Antibody swaps against the phage gp6-like head-tail connector protein

A glutamate in a loop is the most distinctive residue of this site on the phage gp6-like head-tail connector protein, because both chains of the starting antibody Fv converge on it. The structures here are computed, and so is every effect on binding, so read each as a forecast that nobody has measured.

Target sequence: MVVTLNEMKNYLRVDYDEDDALIESIIGASERLCMDVVRMDSLEEFSAVENAKISVLYAAAYLYEHREEADHRALTLTLRALLFGARKEAF

Starting Fv: VH: QVQLVQSGAEVKKPGASVKVSCKASGYTFTDVLINWVRQATGQGLEWMGWMDPDDGGAGYAQKFQGRVTMTRNTSISTAYMELSSLRSEDTAVYYCARPSDDEQLYYINRMGVWGQGTTVTVSS VL: QSVLTQPPSVSAAPGQKVTISCSGSSSINEDNSFYWYQQLPGTAPKLLIYSDSNRPSGIPDRFSGSKSGTSATLGITGLQTGDEADYYCGTLDIRGGVSVVFGGGTKLTVL

In silico complex, binder last:
Amino acid sequence: MVVTLNEMKNYLRVDYDEDDALIESIIGASERLCMDVVRMDSLEEFSAVENAKISVLYAAAYLYEHREEADHRALTLTLRALLFGARKEAF
Amino acid sequence: QVQLVQSGAEVKKPGASVKVSCKASGYTFTDVLINWVRQATGQGLEWMGWMDPDDGGAGYAQKFQGRVTMTRNTSISTAYMELSSLRSEDTAVYYCARPSDDEQLYYINRMGVWGQGTTVTVSS
Amino acid sequence: QSVLTQPPSVSAAPGQKVTISCSGSSSINEDNSFYWYQQLPGTAPKLLIYSDSNRPSGIPDRFSGSKSGTSATLGITGLQTGDEADYYCGTLDIRGGVSVVFGGGTKLTVL
Repeated sequence: MVVTLNEMKNYLRVDYDEDDALIESIIGASERLCMDVVRMDSLEEFSAVENAKISVLYAAAYLYEHREEADHRALTLTLRALLFGARKEAF
Repeated sequence: QVQLVQSGAEVKKPGASVKVSCKASGYTFTDVLINWVRQATGQGLEWMGWMDPDDGGAGYAQKFQGRVTMTRNTSISTAYMELSSLRSEDTAVYYCARPSDDEQLYYINRMGVWGQGTTVTVSS
Repeated sequence: QSVLTQPPSVSAAPGQKVTISCSGSSSINEDNSFYWYQQLPGTAPKLLIYSDSNRPSGIPDRFSGSKSGTSATLGITGLQTGDEADYYCGTLDIRGGVSVVFGGGTKLTVL
């Protein structure tokens, strides 16, 4: 597990519970997106990557604020920069 | 070995543009991101952005958004940084830098290989 | 308002130990990794410490790094006159987009 619900709520500065299910869904989507960028199948393997947590925080915050109008190409490009060193093809 | 060699010093007038080149050698140019960092005389380091040579994707620091373009020519293993609408405050040494080769972990903030720097002077 | 704050200067005698602090603002996530760069006069910066405490090949073990919360510390033991340089901490700032941020730098003088 890379980012917990409570960590994400603290990062977003959300102090109410009405969005908990949404935020959990966005965390899961963000973890999968980051894992796709680095071409990893295992959340345990991904959790050991440098910048894994801050990448998930970034992606989840972006999607929480912009999910209906999200620019997924721009998001993926940014995650590529954060996670470039962990991409499995080079390893 | 792995090197980044930059173009020579430039003197420009306010309002002009400058394009600094950074020629890579000793590695596969398209495998590794390039950062651009500048440093005004007697000042600290200032990150400007990054560029992925594989597809030309780039991200820029907000301060430079709209004035900076980072590109490459993969056939000559060369990265470029172009800064437009120059002001006297843009007078600085401009560096290209790439992630370190250690353990083949090329994280963007692990800038282990730096070019020699290019002095850009903006004066009337 | 700097994201990373360093003392402007430190000094110590040859053979002594010095530490250089790097304090992150409240905007820095405690899970961010810290990096250190050495810049000798008239040269490009050189990566000294990565991922809080690791040394690249060729960096002697008298250079050390550590992190506590959102703050990082560079330690240098056995000071040599060749260590006179500017030292910069760095980290990532992911709020409002991704950027690399540097501290303002610390000038080390070996007296």

H: marks the antibody's heavy chain and L: its light chain, and residues without a prefix belong to the target. Numbering runs sequentially along each chain and follows no antibody scheme.

At the start, that glutamate, Glu50, forms a salt bridge with H:Arg110 and hydrogen bonds with L:Tyr35 and L:Ser51. CDR-L3 lies against the helical residues Ile54, Tyr58, Thr78 and Leu82. In CDR-H2, H:Trp50 covers Leu77 and Ala81, while H:Asp52 and H:Asp55 pair with Arg80.

1. Swapping H:aspartate 54 to glutamate in CDR-H2 leaves computed binding about level. The aspartate has no steady partner on the target, whereas glutamate, one methylene longer, forms a salt bridge with Arg87. A surface ion pair may only just repay the cost of shedding water and ordering flexible side chains, which could explain the lack of gain. The starting design remains the running best.

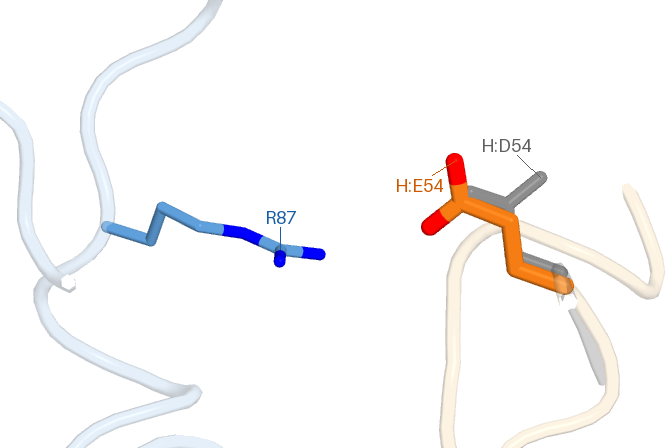
H:aspartate 54 (gray) to glutamate (orange), with the target's Arg87 in blue. Here and below, any dashes link polar atoms that lie close in one sampled model; the discussion ignores those that don't recur across predictions.

2. With H:aspartate 31 to tyrosine in CDR-H1, the modelled interface is essentially unchanged. Both residues only graze Phe84. An aromatic ring generally needs a surface to bury itself against, and this one seems to find too little. The swap is not kept.

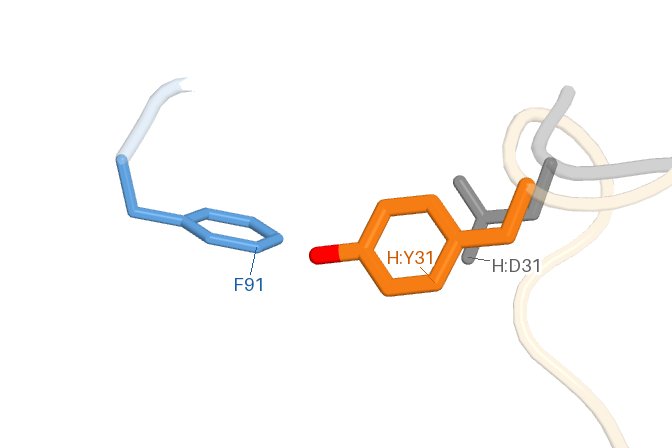
H:aspartate 31 to tyrosine, shown with the target's Phe91.

3. Changing H:leucine 33 to isoleucine, also in CDR-H1, makes no real difference to computed binding. Either isomer rests against Phe84, so this nonpolar contact appears indifferent to where the side chain branches. Leucine stays.

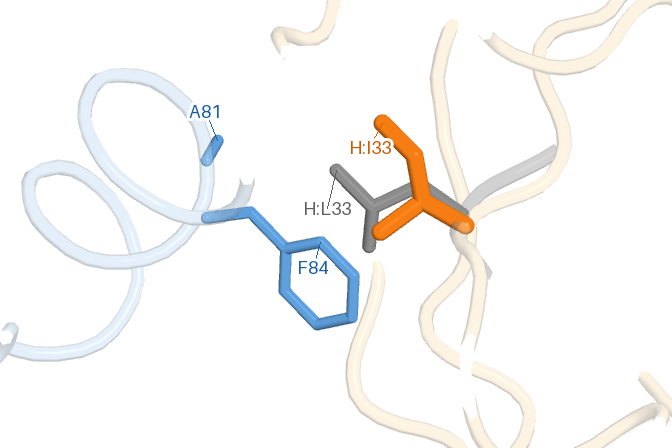
H:leucine 33 to isoleucine, with Ala81 and Phe84 of the target.

4. The swap of L:aspartate 31 to tyrosine in CDR-L1 sends computed binding down. The aspartate lies against Lys53, a natural neighbor for an acidic side chain. The tyrosine variant has no reliably predicted placement, so its contacts cannot explain the drop. The starting design is still the running best.

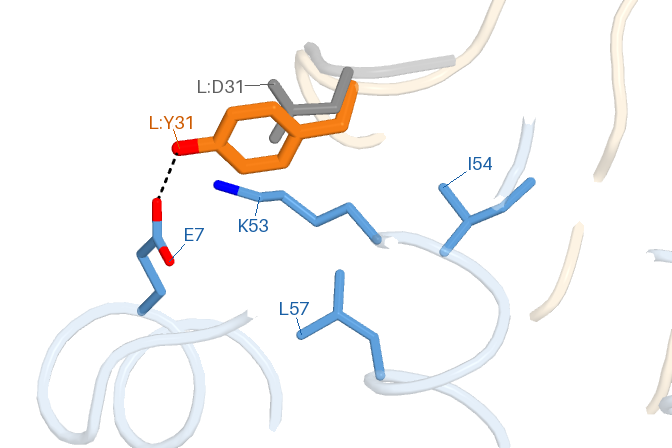
L:aspartate 31 to tyrosine, with the target's Glu7, Lys53, Ile54 and Leu57.

5. On swapping H:tyrosine 107 to glycine in CDR-H3, the modelled interface improves. The tyrosine sits against Val49, Glu50, Gly85 and Ala86 and hydrogen bonds to the Glu50 backbone, while glycine merely brushes Asn51, Ala81, Leu82 and Phe84. The neighbors respond, however. H:Ile108 gains a backbone-to-backbone hydrogen bond with Ala81, and H:Leu105 takes over from H:Tyr106 against Phe84. The likely reading is that a small, flexible residue lets the whole loop settle better, which outweighs the ring's own contacts. This becomes the running best.

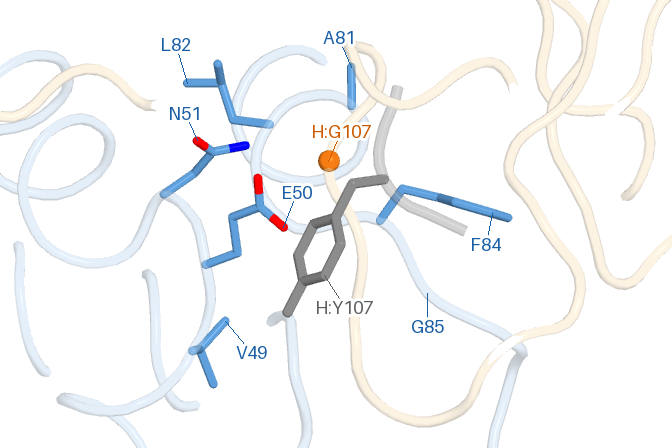
H:tyrosine 107 to glycine, among the target's Val49, Glu50, Asn51, Ala81, Leu82, Phe84 and Gly85.

6. Taking H:tryptophan 50 to methionine in CDR-H2 brings computed binding down. The indole spans Leu77 and Ala81, but methionine keeps only Ala81, and the contact between H:Leu105 and Phe84 also disappears. Although methionine is hydrophobic too, its narrow, flexible chain probably cannot cover this helix face as a broad ring does. Tryptophan is retained.

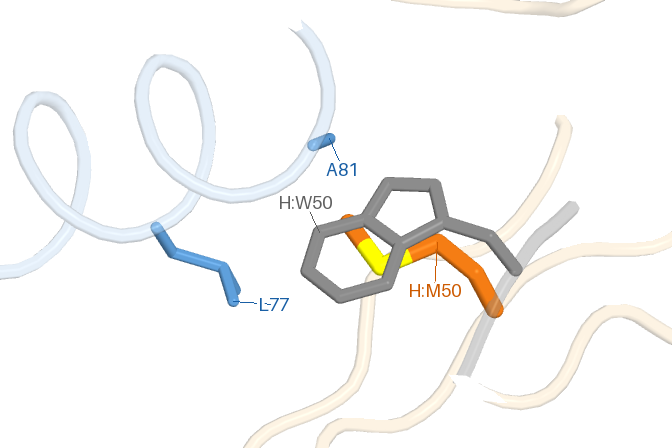
H:tryptophan 50 to methionine, beside the target's Leu77 and Ala81.

7. After H:tyrosine 106 to arginine in CDR-H3, the modelled interface deteriorates. The tyrosine has only glancing contact with Glu50, Leu83, Phe84 and Gly85. Arginine settles against Gly85 without forming a salt bridge to Glu50, and H:Leu105 loses its hold on Phe84. The swap plausibly gives up nonpolar packing while adding a charge with no partner, and it is discarded.

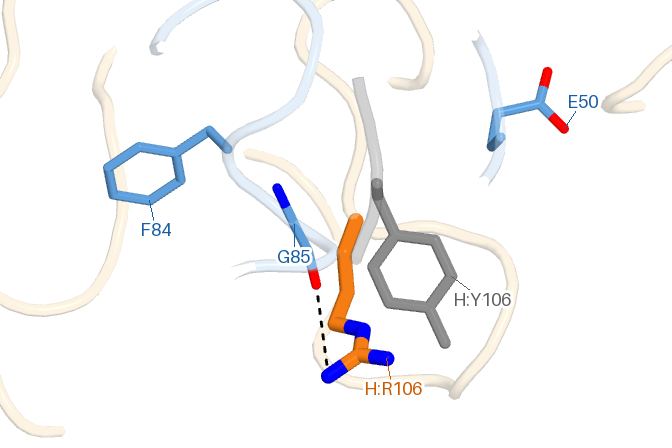
H:tyrosine 106 to arginine, with the target's Glu50, Phe84 and Gly85.

8. With L:isoleucine 94 to tyrosine in CDR-L3, computed binding goes down. Isoleucine touches both Ile54 and Tyr58, and tyrosine keeps only Ile54. Elsewhere, the H:Asp31 backbone gains a hydrogen bond to Arg87 and H:Asp52 presses against Arg80, but these do not make up the difference. The long, flat ring probably fits this helical surface less well than a compact aliphatic group. The running best keeps its isoleucine.

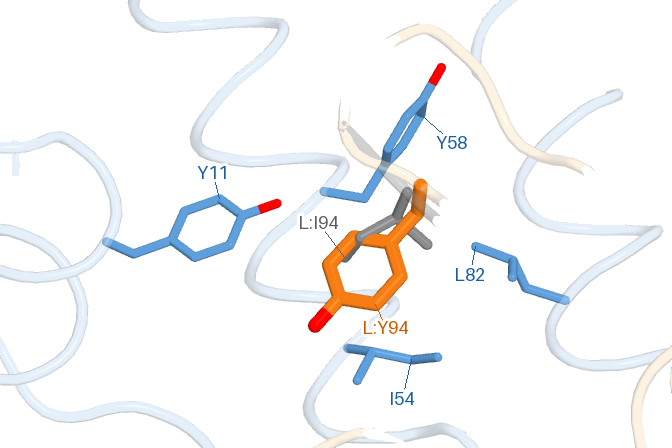
L:isoleucine 94 to tyrosine, with the target's Tyr11, Ile54, Tyr58 and Leu82.

9. At the same position, L:isoleucine 94 to leucine holds computed binding roughly steady. Leucine preserves the packing against both Ile54 and Tyr58. Together with the previous trial, this suggests that the position needs an aliphatic side chain able to reach both, with either branching pattern acceptable. The running best is unchanged.

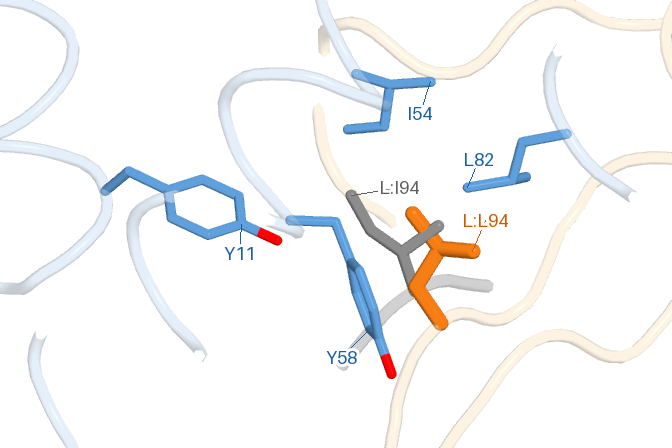
L:isoleucine 94 to leucine, with Tyr11, Ile54, Tyr58 and Leu82 of the target.

10. Swapping H:leucine 105 to tyrosine in CDR-H3 makes computed binding go up. Where leucine leans on Phe84, tyrosine reaches a patch formed by Val38, Met40 and Val49. Next door, H:Tyr106 gains a main-chain hydrogen bond with the Leu83 backbone. Valine and methionine offer a good nonpolar bed for an aromatic ring, and anchoring it there may also steady the adjacent backbone. The swap joins H:Gly107 in the running best.

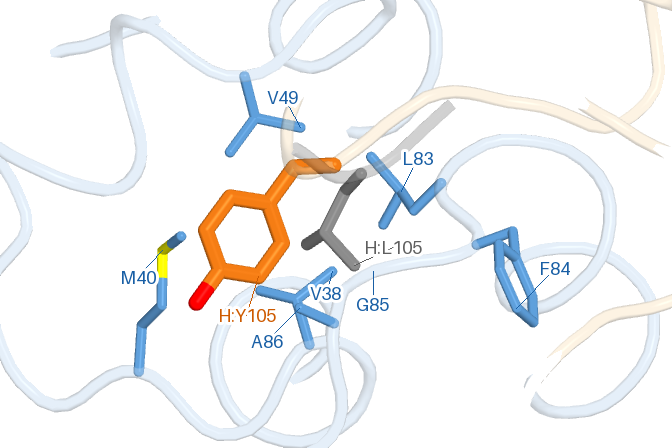
H:leucine 105 to tyrosine, with target residues including Val38, Met40, Val49 and Phe84.

11. With H:tyrosine 106 to threonine, the modelled interface improves. The backbone-to-backbone hydrogen bond at this position moves from Leu83 to Gly85. H:Asn109 gains a hydrogen bond to Asn51, and H:Arg110 regains the Glu50 salt bridge seen in the starting design. This position seems to work through its main chain, and a short, beta-branched residue may suit that job better than tyrosine or arginine, although the arginine trial uses an earlier version of the loop. Threonine is carried forward.

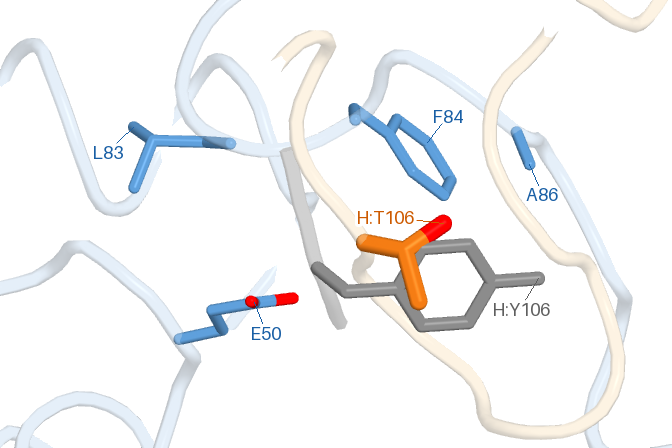
H:tyrosine 106 to threonine, with the target's Glu50, Leu83, Phe84 and Ala86.

12. Made on the current running best, L:aspartate 31 to tyrosine leaves computed binding about where it is. Here the aspartate both lies against Lys53 and forms a salt bridge with it. Tyrosine gives up the ion pair but spreads across Glu7, Lys53 and Leu57, apparently an even trade. The same swap lowers computed binding in trial 4, so its effect seems to depend on the rest of the interface. It helps in neither setting, and aspartate stays.

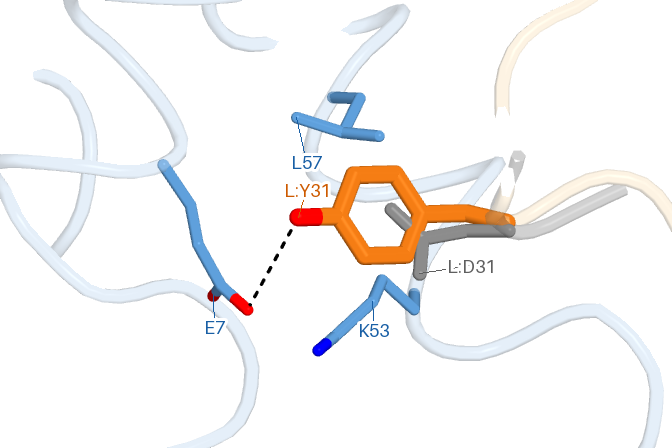
L:aspartate 31 to tyrosine, beside the target's Glu7, Lys53 and Leu57.

13. Changing H:isoleucine 108 to phenylalanine in CDR-H3 sends computed binding up. The backbone hydrogen bond and the packing with Ala81 both survive, and the ring extends to Leu82. The light chain gains too, as L:Ile94 meets Leu57 and L:Arg95 hydrogen bonds to the Tyr11 backbone. The larger side chain probably fills nonpolar space that isoleucine leaves open, and it may help seat CDR-L3. This is the new running best.

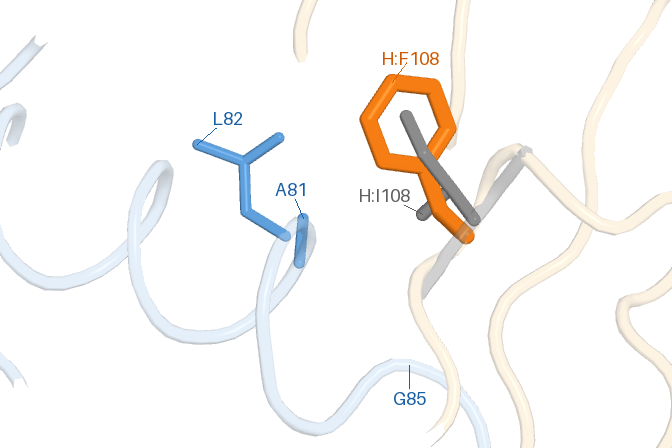
H:isoleucine 108 to phenylalanine, with the target's Ala81, Leu82 and Gly85.

14. Following H:asparagine 109 to leucine in CDR-H3, the modelled interface deteriorates sharply. Asparagine hydrogen bonds to Asn51, whereas leucine, similar in size but lacking the amide, finds no lasting contact. The disturbance reaches CDR-H1, where H:Thr30 and H:Asp31 lose their backbone hydrogen bonds to Arg87 and H:Val32 leaves Ala86. New packing of H:Val32, H:Leu33 and H:Pro99 against Phe84 does not compensate. The asparagine therefore seems to help hold the heavy-chain loops in register with the target, and it is retained.

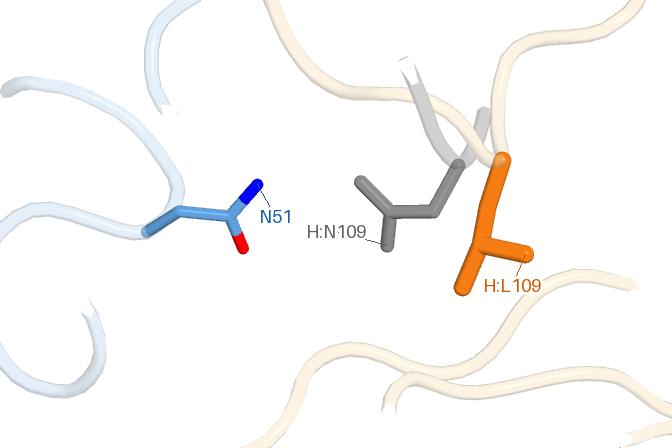
H:asparagine 109 to leucine, with the target's Asn51.

15. The swap of L:leucine 92 to threonine in CDR-L3 takes computed binding down. In the running best this leucine rests on Leu82, while threonine contacts Ile54 instead. Being shorter and partly polar, threonine probably leaves a gap in the hydrophobic cluster around Leu82, which also includes H:Phe108 and L:Val98. Leucine stays.

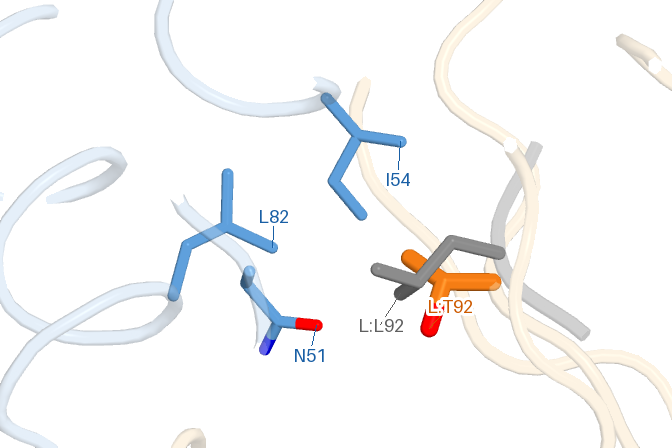
L:leucine 92 to threonine, with the target's Asn51, Ile54 and Leu82.

The best design overall is the one from trial 13. It carries H:leucine 105 to tyrosine, H:tyrosine 106 to threonine, H:tyrosine 107 to glycine and H:isoleucine 108 to phenylalanine, all in CDR-H3. Its computed binding is far above that of the starting design, and its interface is predicted with confidence.

Final Fv: VH: QVQLVQSGAEVKKPGASVKVSCKASGYTFTDVLINWVRQATGQGLEWMGWMDPDDGGAGYAQKFQGRVTMTRNTSISTAYMELSSLRSEDTAVYYCARPSDDEQYTGFNRMGVWGQGTTVTVSS VL: QSVLTQPPSVSAAPGQKVTISCSGSSSINEDNSFYWYQQLPGTAPKLLIYSDSNRPSGIPDRFSGSKSGTSATLGITGLQTGDEADYYCGTLDIRGGVSVVFGGGTKLTVL

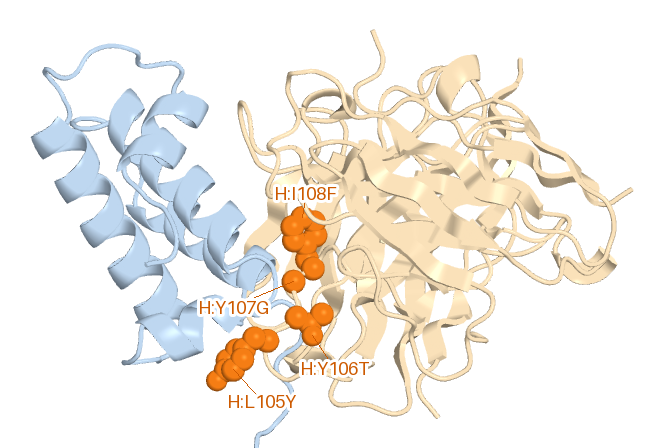
The whole final complex, with the target in pale blue, the antibody in pale orange and the side chains that differ from the start as orange spheres.

So what does this target want from a binder? The predictions favor a CDR-H3 with small residues between aromatic anchors. H:Tyr105 covers Val38, Met40, Val49 and Phe84, and H:Phe108 covers Ala81 and Leu82. Between them, the H:Thr106 backbone hydrogen bonds to Gly85 and Ala86, and the H:Gly107 backbone to Glu50. The loop then needs a polar side chain, with H:Asn109 bonding to Asn51.

Around that core, the predictions favor a broad aromatic ring at H:Trp50, a leucine-sized hydrophobe at L:Leu92, and isoleucine or leucine at position L:94. The final model also holds Glu50 with H:Arg110, L:Tyr35 and L:Ser51, pairs H:Asp55 with Arg80 and H:Asp52 with Arg87, and bonds the CDR-H1 backbone to Arg87, though no trial tests these contacts on their own.

The models argue most strongly against replacing the amide of H:Asn109 with a nonpolar side chain. They also disfavor bulky residues at H:106 and H:107, a slimmer one at H:50, a short polar one at L:92 and tyrosine at L:94. An extra salt bridge from H:54, or a tyrosine at H:31 or L:31, brings no predicted gain.